# Mutating a minibinder against a Roadblock/LAMTOR2 domain protein

The target was a Roadblock/LAMTOR2 domain-containing protein from Nitrososphaerota.

Target sequence: MDFDKLFSDVLNLDPSIRYAAIQNNAGKIITGGFRENVVPILNDEDIQMMHYYASQRWQTRKNIEHKIGPAKYALAEYDKIKRISFPIDEKHLLMVTTEINSDHTNIIARVLELINNSKS

Starting binder sequence: QNWLDFALMNFGIDPEEFRRKAKSAHRKGEVTDAFLQRLAKEYAEENGQDYEDVLYYLRNWAKNQIEQ

Folding the sequences together gives this model.
């Protein structure tokens, strides 16, 4: 899977997408960045911390998948942004941040299609 | 920085031990990327962890200590 291509396709999917990044299971950022002209709300340490905790939260979802199946995505909606996480493969997550007014249902469906098509 | 301590503990690293080694190296002017690489290798081998993952978090720790 070409992570740089997936990252670029996701970031350009919709103008409401602020940020996309691919991380490993330890929370290490493989590739990612903000859409052009987006001013980050979180600083670099905040971003690193959020990727670390995203890996920890995803591990808890994996711990029960033998009973209820694999998690397909997770959404956290804040007052200012939406933060959406997706499993790419057994070792990687895709993290997406959007504007609060985004159509997250449509974005989620389209991101899942991009991930699935990247596996081919 | 509590989240970085938690990250180190996930790798089996005692954060106090690492801080003591880093303080000792700092007094000698020896906290370098080479120092972090050596410790990451030792910690990764001792705890059966991925070297690049451990090194990533040791570098994050060093960056945060400088940018206080």
């Amino acid at each position: 899977m070409d992570f740089d291509k997936l990252f670029s396709d996701v970031l350009n999917l919709d103008p409401s997408i602020r940020y996309a990044a691919i991380q490993n299971n330890a929370g290490k950022i493989i590739t990612g960045g903000f859409r052009e002209n987006v001013v980050p709300i979180l600083n670099d340490e905040d971003i690193q911390m959020m990727h670390y905790y995203a890996s920890q939260r995803w591990q808890t979802r994996k711990n029960i998948e033998h009973k209820i199946g694999p998690a397909k995505y997770a959404l956290a909606e804040y007052d200012k942004i939406k933060r959406i996480s997706f499993p790419i493969d057994e070792k990687h997550l895709l993290m997406v941040t959007t504007e609060i007014n985004s159509d997250h249902t449509n974005i989620i469906a389209r991101v899942l299609e991009l991930i699935n098509n990247s596996k081919s | 920085q509590n989240w970085l301590d938690f990250a180190l503990m996930n790798f089996g690293i005692d954060p106090e031990e690492f801080r003591r080694k880093a303080k000792s190296a700092h007094r000698k002017g020896e906290v370098t990327d080479a120092f972090l690489q050596r410790l990451a290798k030792e910690y990764a081998e001792e705890n059966g962890q991925d070297y690049e993952d451990v090194l990533y978090y040791l570098r994050n720790w060093a960056k945060n200590q400088i940018e206080q």

All structures and binding outcomes described here were computed, and none was measured.

## Asn10 to Gln, Asp53 to Trp and Asn64 to Glu

The first candidate's mutations were predicted to weaken binding greatly, so the starting design remained the running best. Originally, Asn10 in the binder's first helix hydrogen-bonded to target Tyr52 and Gln56. In its fourth helix, Asp53 hydrogen-bonded to target Asn24, and Asn64 lay against target Glu45. No reliable bound structure emerged for the candidate. A bulky tryptophan may have crowded the target's Ala26 loop, or the new glutamate may have repelled Glu45.

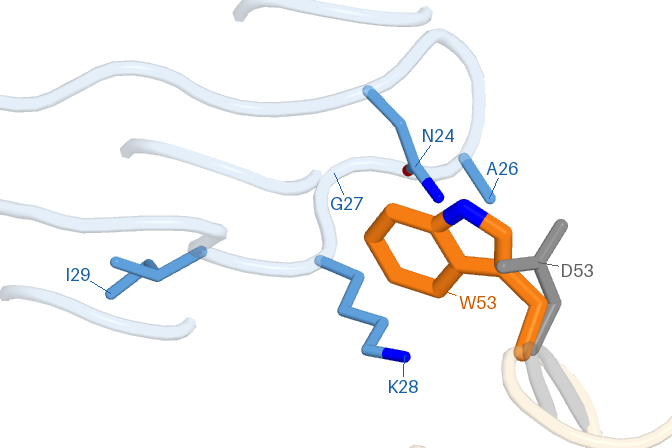
Binder Asp53 (gray) to Trp (orange), overlaid on the earlier design's pose, with target Asn24 and Ala26 through Ile29 in blue. These views use one predicted model apiece and draw its polar contacts as dashes; the text follows the consensus of the predictions, so the two can differ.

## Tyr56 to Phe and Tyr57 to Gln

The predicted effect of this pair was strongly negative. Binder Tyr56 had rested on target Lys28 and hydrogen-bonded to Gln48, while binder Tyr57 had hydrogen-bonded to the target's Ala26 backbone and packed against Ala26 and Tyr52. The candidate could not be placed with confidence, perhaps because one position lost its hydroxyl and the other its ring.

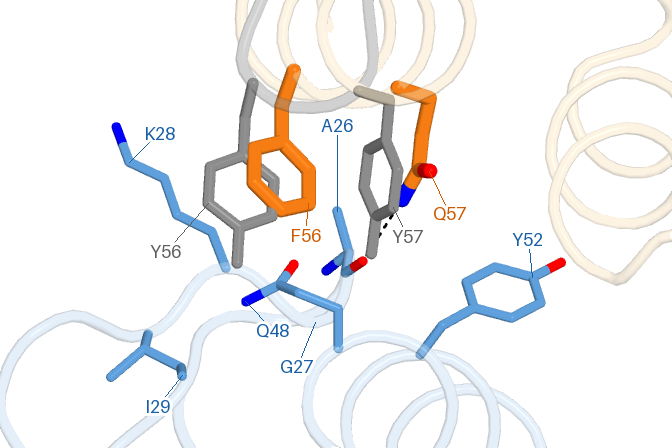
Tyr56 to Phe and Tyr57 to Gln, with target Ala26 through Ile29, Gln48 and Tyr52.

## Gln1 to Lys, Glu52 to Asp and Tyr57 to Arg

This candidate was predicted to be highly deleterious, and its binding position was uncertain. Binder Gln1 and Glu52 had only grazed target Glu45 and Lys28, respectively, making Tyr57 the likeliest source of the loss. A flexible, charged arginine would be a poor substitute for a ring lying against target Ala26 and Tyr52.

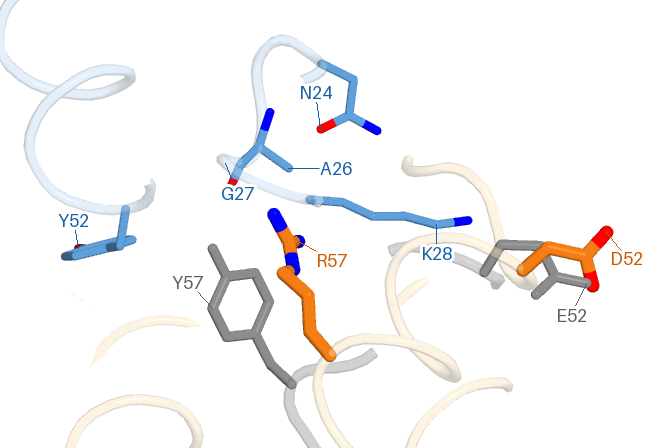
Tyr57 to Arg and Glu52 to Asp, overlaid on the earlier pose beside target Asn24, Ala26, Gly27, Lys28 and Tyr52.

## Asn10 to Phe and Glu52 to Asp

Together, these mutations were predicted to weaken binding. Binder Phe10 packed against target Gln56 but could not reproduce the asparagine's hydrogen bonds to Gln56 and Tyr52, and binder Phe6 lost its contact with Tyr52. Binder Asp52 stayed at the fringe of target Lys28. The new ring apparently did not repay what the first helix had given up.

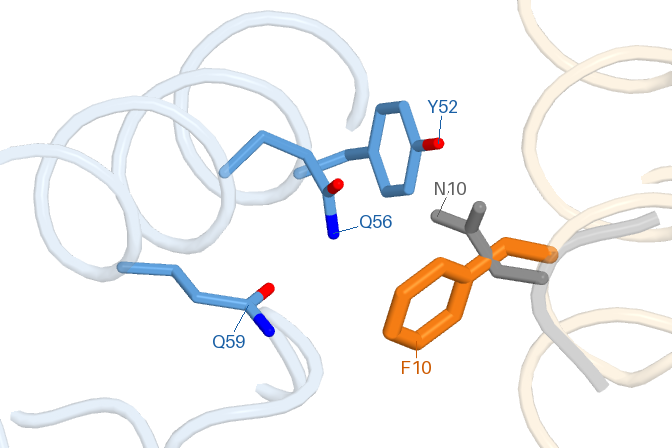
Asn10 to Phe, near target Tyr52, Gln56 and Gln59.

## Arg19 to Glu and Tyr56 to Phe

The predicted effect here was negative. Binder Phe56 still lay against target Lys28 but, lacking a hydroxyl, made no hydrogen bond to Gln48. Position 19, in the binder's second helix, had no persistent target contact with either side chain. The missing hydrogen bond was the simplest explanation, although the charge reversal could have acted indirectly.

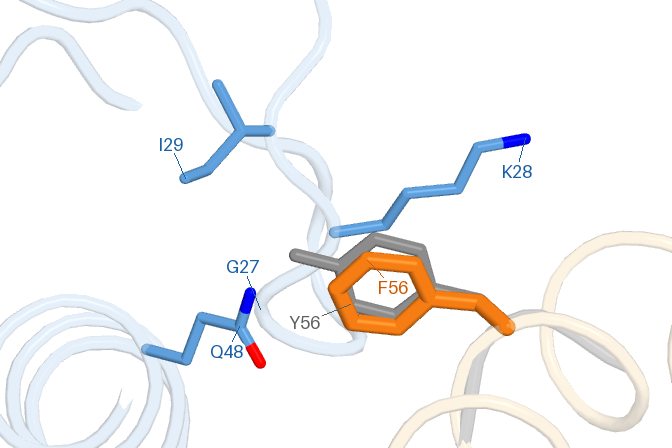
Tyr56 to Phe, with target Gly27, Lys28, Ile29 and Gln48.

## Tyr57 to Val and Lys63 to Glu

A large loss of binding was predicted for this candidate, which had no dependable docked structure. Valine was probably too short to span target Ala26 and Tyr52, and its side chain could not hydrogen-bond. Binder Lys63 had formed a salt bridge with target Asp44, so glutamate would have turned attraction into repulsion. Either mutation could have contributed.

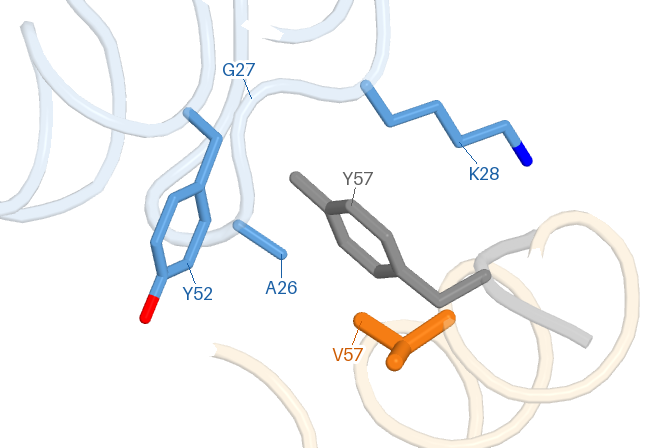
Tyr57 to Val, with target Ala26, Gly27, Lys28 and Tyr52.

## Trp3 to Arg and Asp53 to Asn

These mutations were predicted to be severely deleterious, leaving the complex poorly defined. Trp3, in the binder's first helix, had hydrogen-bonded to target Glu45 and nestled among Glu45, Gln48, Met49, Tyr52 and Tyr53. Arginine might pair with the glutamate but lacks the indole's broad nonpolar face. The mutation of binder Asp53 preserved its shape and seemed the less likely cause.

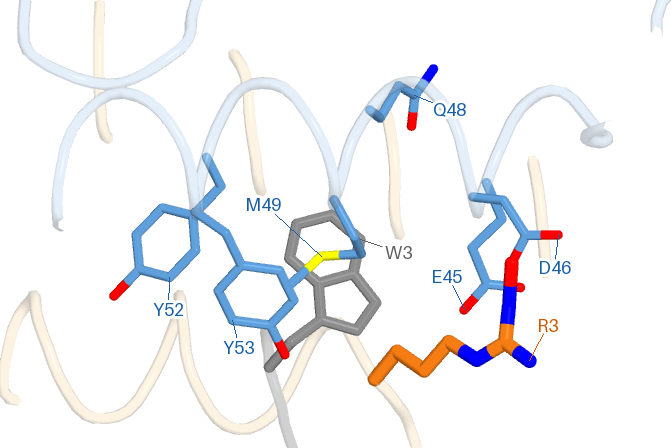
Trp3 to Arg, among target Glu45, Asp46, Gln48, Met49, Tyr52 and Tyr53.

## Trp3 to Phe and Tyr57 to His

This pair was predicted to weaken binding sharply, and no convincing binding arrangement was found. Both binder positions stayed aromatic, but phenylalanine lacked the indole NH that could bond to target Glu45, and histidine may have been too short to reach the target's Ala26 backbone.

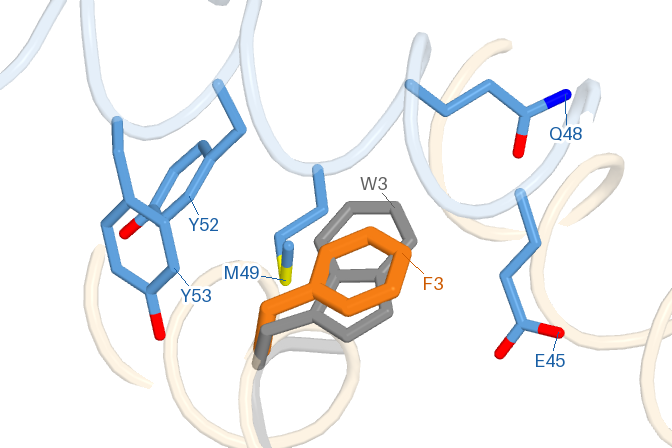
Trp3 to Phe, with target Glu45, Gln48, Met49, Tyr52 and Tyr53.

## Trp3 to Phe and Tyr57 to Phe

For the double phenylalanine candidate, the predicted effect was strongly negative. Its placement on the target was unresolved. Neither new side chain could donate a hydrogen bond, as the originals had to target Glu45 and the Ala26 backbone, which suggested that a ring alone was insufficient in at least one of these sites.

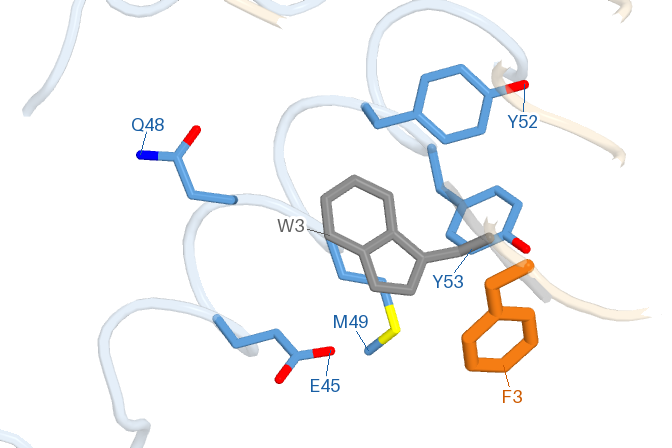
Trp3 to Phe, overlaid on the earlier pose among target Glu45, Gln48, Met49, Tyr52 and Tyr53.

## Trp3 to Gly, Phe6 to Leu and Tyr56 to Val

The combination was predicted to be very deleterious and gave no trustworthy complex. It removed the binder's indole from beside target Met49, the Phe6 ring from target Tyr52, and the tyrosine linking target Lys28 and Gln48. Glycine may also have loosened the binder's first helix. With so much removed, no single cause could be assigned.

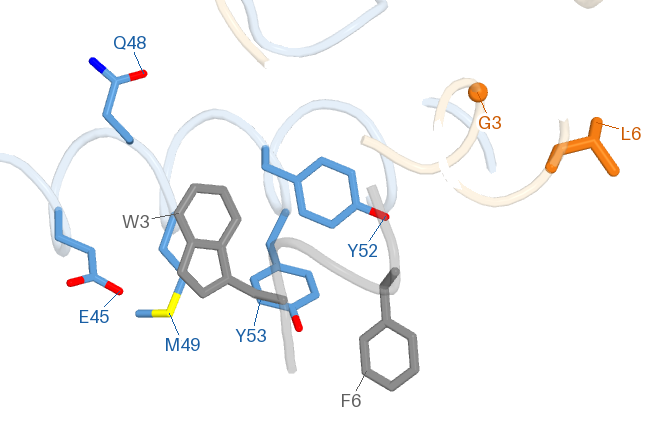
Trp3 to Gly and Phe6 to Leu, overlaid on the earlier pose with target Glu45, Gln48, Met49, Tyr52 and Tyr53.

## Glu52 to Pro and Asn64 to Gly

Binding was predicted to weaken with these mutations. Binder Pro52 only brushed target Lys28, as the glutamate had, while Gly64 gave up the packing against target Glu45. Proline and glycine both tend to destabilize helices, so the binder's fourth helix may have suffered as well.

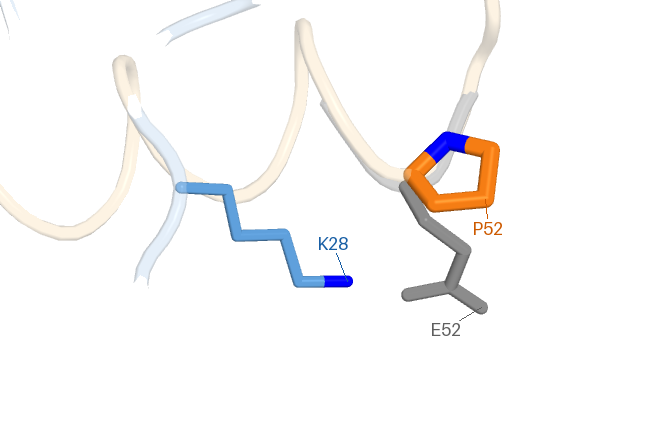
Glu52 to Pro, beside target Lys28.

## Val31 to Leu and Asn64 to Phe

This candidate was predicted to strengthen binding greatly, and it became the running best with both mutations carried forward. Where binder Asn64 had met only target Glu45, Phe64 spread across Asp44, Glu45 and Gln48. Even polar side chains have nonpolar carbon stems on which a ring can rest, and this probably explained the gain. Binder loop position 31 stayed clear of the target, though an indirect contribution could not be excluded.

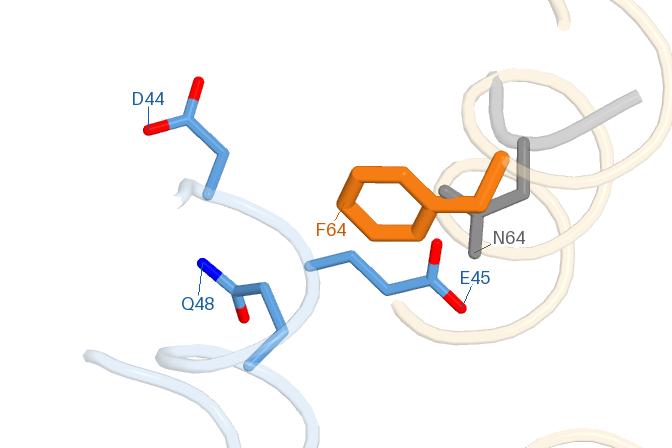
Asn64 to Phe, with target Asp44, Glu45 and Gln48.

## Trp3 to Tyr, Glu52 to Tyr and Phe64 to Tyr

Relative to the new running best, the predicted effect was negative. Binder Tyr3 kept much of the tryptophan's packing but lost both its hydrogen bond and its packing with target Glu45. Binder Tyr64 retained only Glu45, and the salt bridge from binder Lys63 to target Asp44 disappeared. Binder Tyr52 hardly reached target Lys28. A poorer fit around the target's acidic pair was a plausible cause.

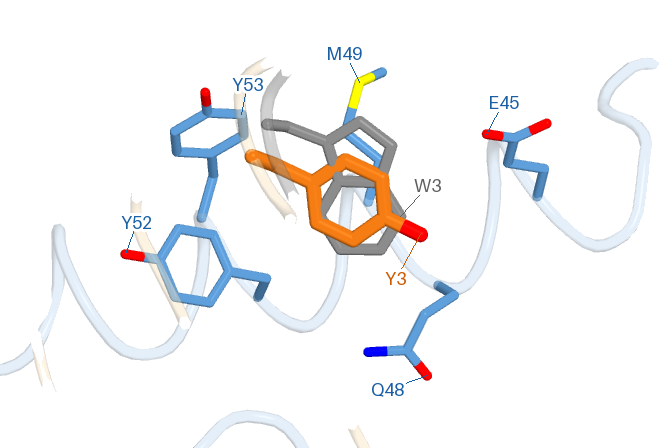
Trp3 to Tyr, with target Glu45, Gln48, Met49, Tyr52 and Tyr53.

## Tyr56 to Arg and Phe64 to Met

These mutations were predicted to be highly deleterious, with no credible bound structure. In the running best, binder Tyr56 hydrogen-bonded to the target's Ile29 backbone as well as Gln48, and lay on Lys28. Arginine would have brought a positive charge beside that lysine, while methionine may have covered target Asp44, Glu45 and Gln48 less well than a flat ring.

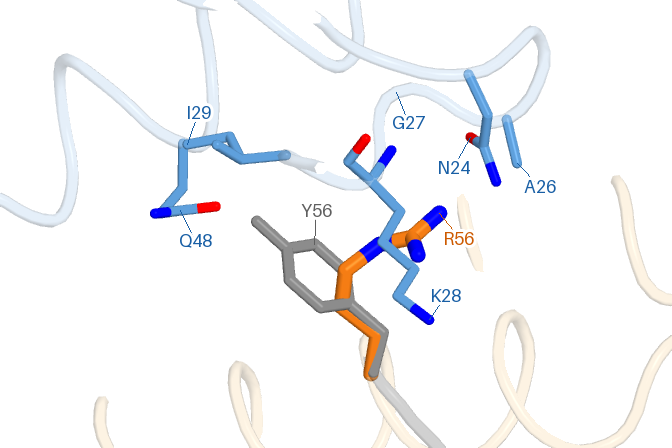
Tyr56 to Arg, overlaid on the earlier pose near target Asn24, Ala26 through Ile29, and Gln48.

## Phe6 to Leu, Phe11 to Met and Tyr56 to Met

The candidate was predicted to weaken binding. Binder Met56 preserved packing on target Lys28 but lost the hydrogen bonds to Ile29 and Gln48, again suggesting a role for the tyrosine hydroxyl. Binder Leu6 only skimmed target Tyr52 and Tyr53, Met11 lost a marginal contact with target Ala26, and binder Tyr57 no longer packed against that alanine.

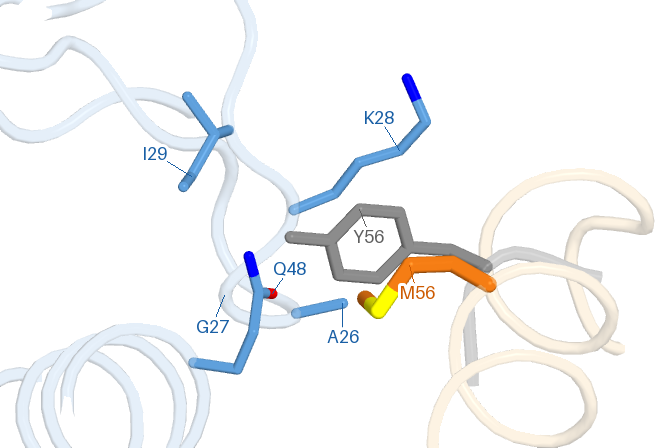
Tyr56 to Met, with target Ala26 through Ile29 and Gln48.

## Phe6 to Tyr and Gln49 to Glu

This pair was predicted to be roughly neutral and was not carried forward. Binder Tyr6 lay against target Tyr52 as phenylalanine had, with no new hydrogen bond from its hydroxyl. Binder loop position 49 made no lasting target contact before or after.

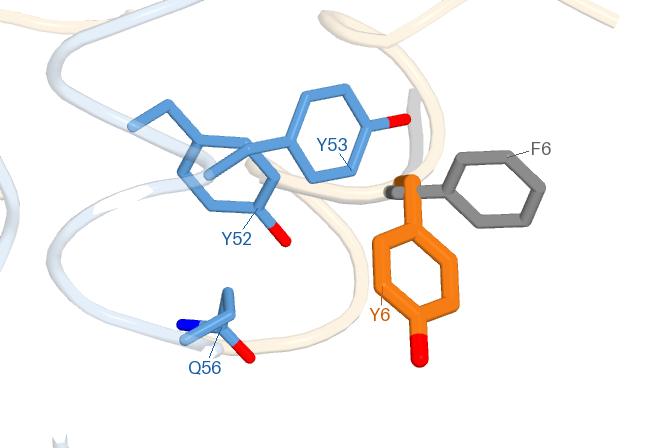
Phe6 to Tyr, near target Tyr52, Tyr53 and Gln56.

## Lys21 to Leu, Asp53 to Asn and Asn60 to Leu

The predicted effect was positive, and this candidate became the running best. Binder Leu60 packed against target Gln48, which the asparagine had scarcely reached. Binder Asn53 kept the hydrogen bond to target Asn24 and the contact with Ala26, while position 21 stayed outside the interface. The added packing may have driven the gain, though it was not tested alone. Binder Phe6 lost its packing on target Tyr52 and Asn10 lost its hydrogen bonds, so those contacts were apparently dispensable here.

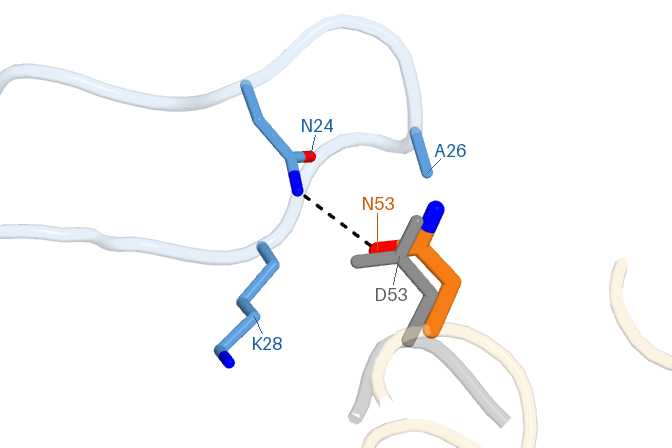
Asp53 to Asn, with target Asn24, Ala26 and Lys28.

## Ala7 to Val and Trp61 to Tyr

These mutations were predicted to be beneficial, and both were kept. Binder Val7 packed against target Tyr52 as alanine had, presumably offering more nonpolar surface, while position 61 made no stable target contact. Binder Asn10 regained its hydrogen bond to Tyr52, Tyr57 added one to the target's Gly27 backbone, and Trp3 lost contact with target Tyr53. A small resettling of the interface was possible, but the contacts did not show which mutation was responsible.

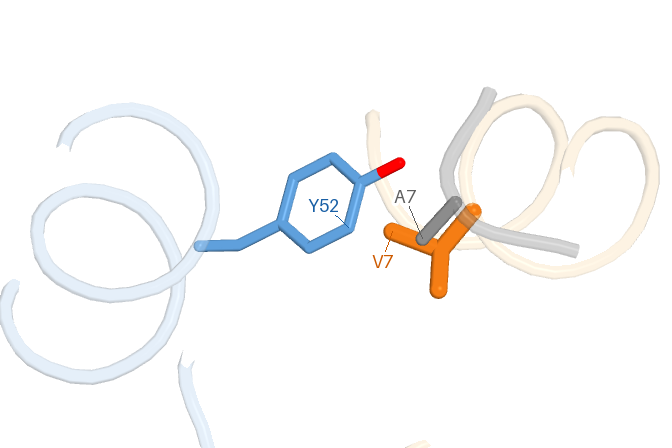
Ala7 to Val, beside target Tyr52.

## The final design and the target's preferences

The last candidate was the best overall, with a confidently modelled interface and much stronger predicted binding than the start. It carried Ala7 to Val, Lys21 to Leu, Val31 to Leu, Asp53 to Asn, Asn60 to Leu, Trp61 to Tyr and Asn64 to Phe.

Final binder sequence: QNWLDFVLMNFGIDPEEFRRLAKSAHRKGELTDAFLQRLAKEYAEENGQDYENVLYYLRLYAKFQIEQ

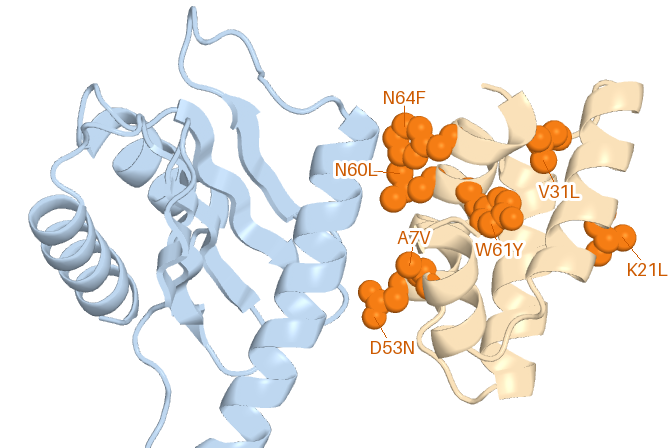
The final complex, with the target pale blue, the binder pale orange and the side chains that differ from the start as orange spheres.

The predictions favored binder side chains that combined a ring with a hydrogen-bonding group at positions 3, 56 and 57. Trp3 sat against the target helix around Met49 and bonded to Glu45. Tyr56 lay on target Lys28 and bonded to Ile29 and Gln48, while Tyr57 joined the target's Ala26 and Gly27 backbone to its Tyr52 ring. Every candidate that replaced one of these fared worse, although always with other mutations present.

Around them, the predictions favored nonpolar binder residues: Phe64 across target Asp44, Glu45 and Gln48, Leu60 on Gln48, and Val7 on Tyr52. A small polar residue, Asp or Asn, suited binder position 53 opposite target Asn24, and binder Asn10 and Gln65 supplied hydrogen bonds to target Tyr52 and Glu45, respectively.

Less firmly, since mutations came in groups, the predictions argued against acidic residues facing target Asp44 and Glu45, positive charge beside target Lys28, a bulky residue at binder position 53, and proline or glycine within the binder's contacting helices.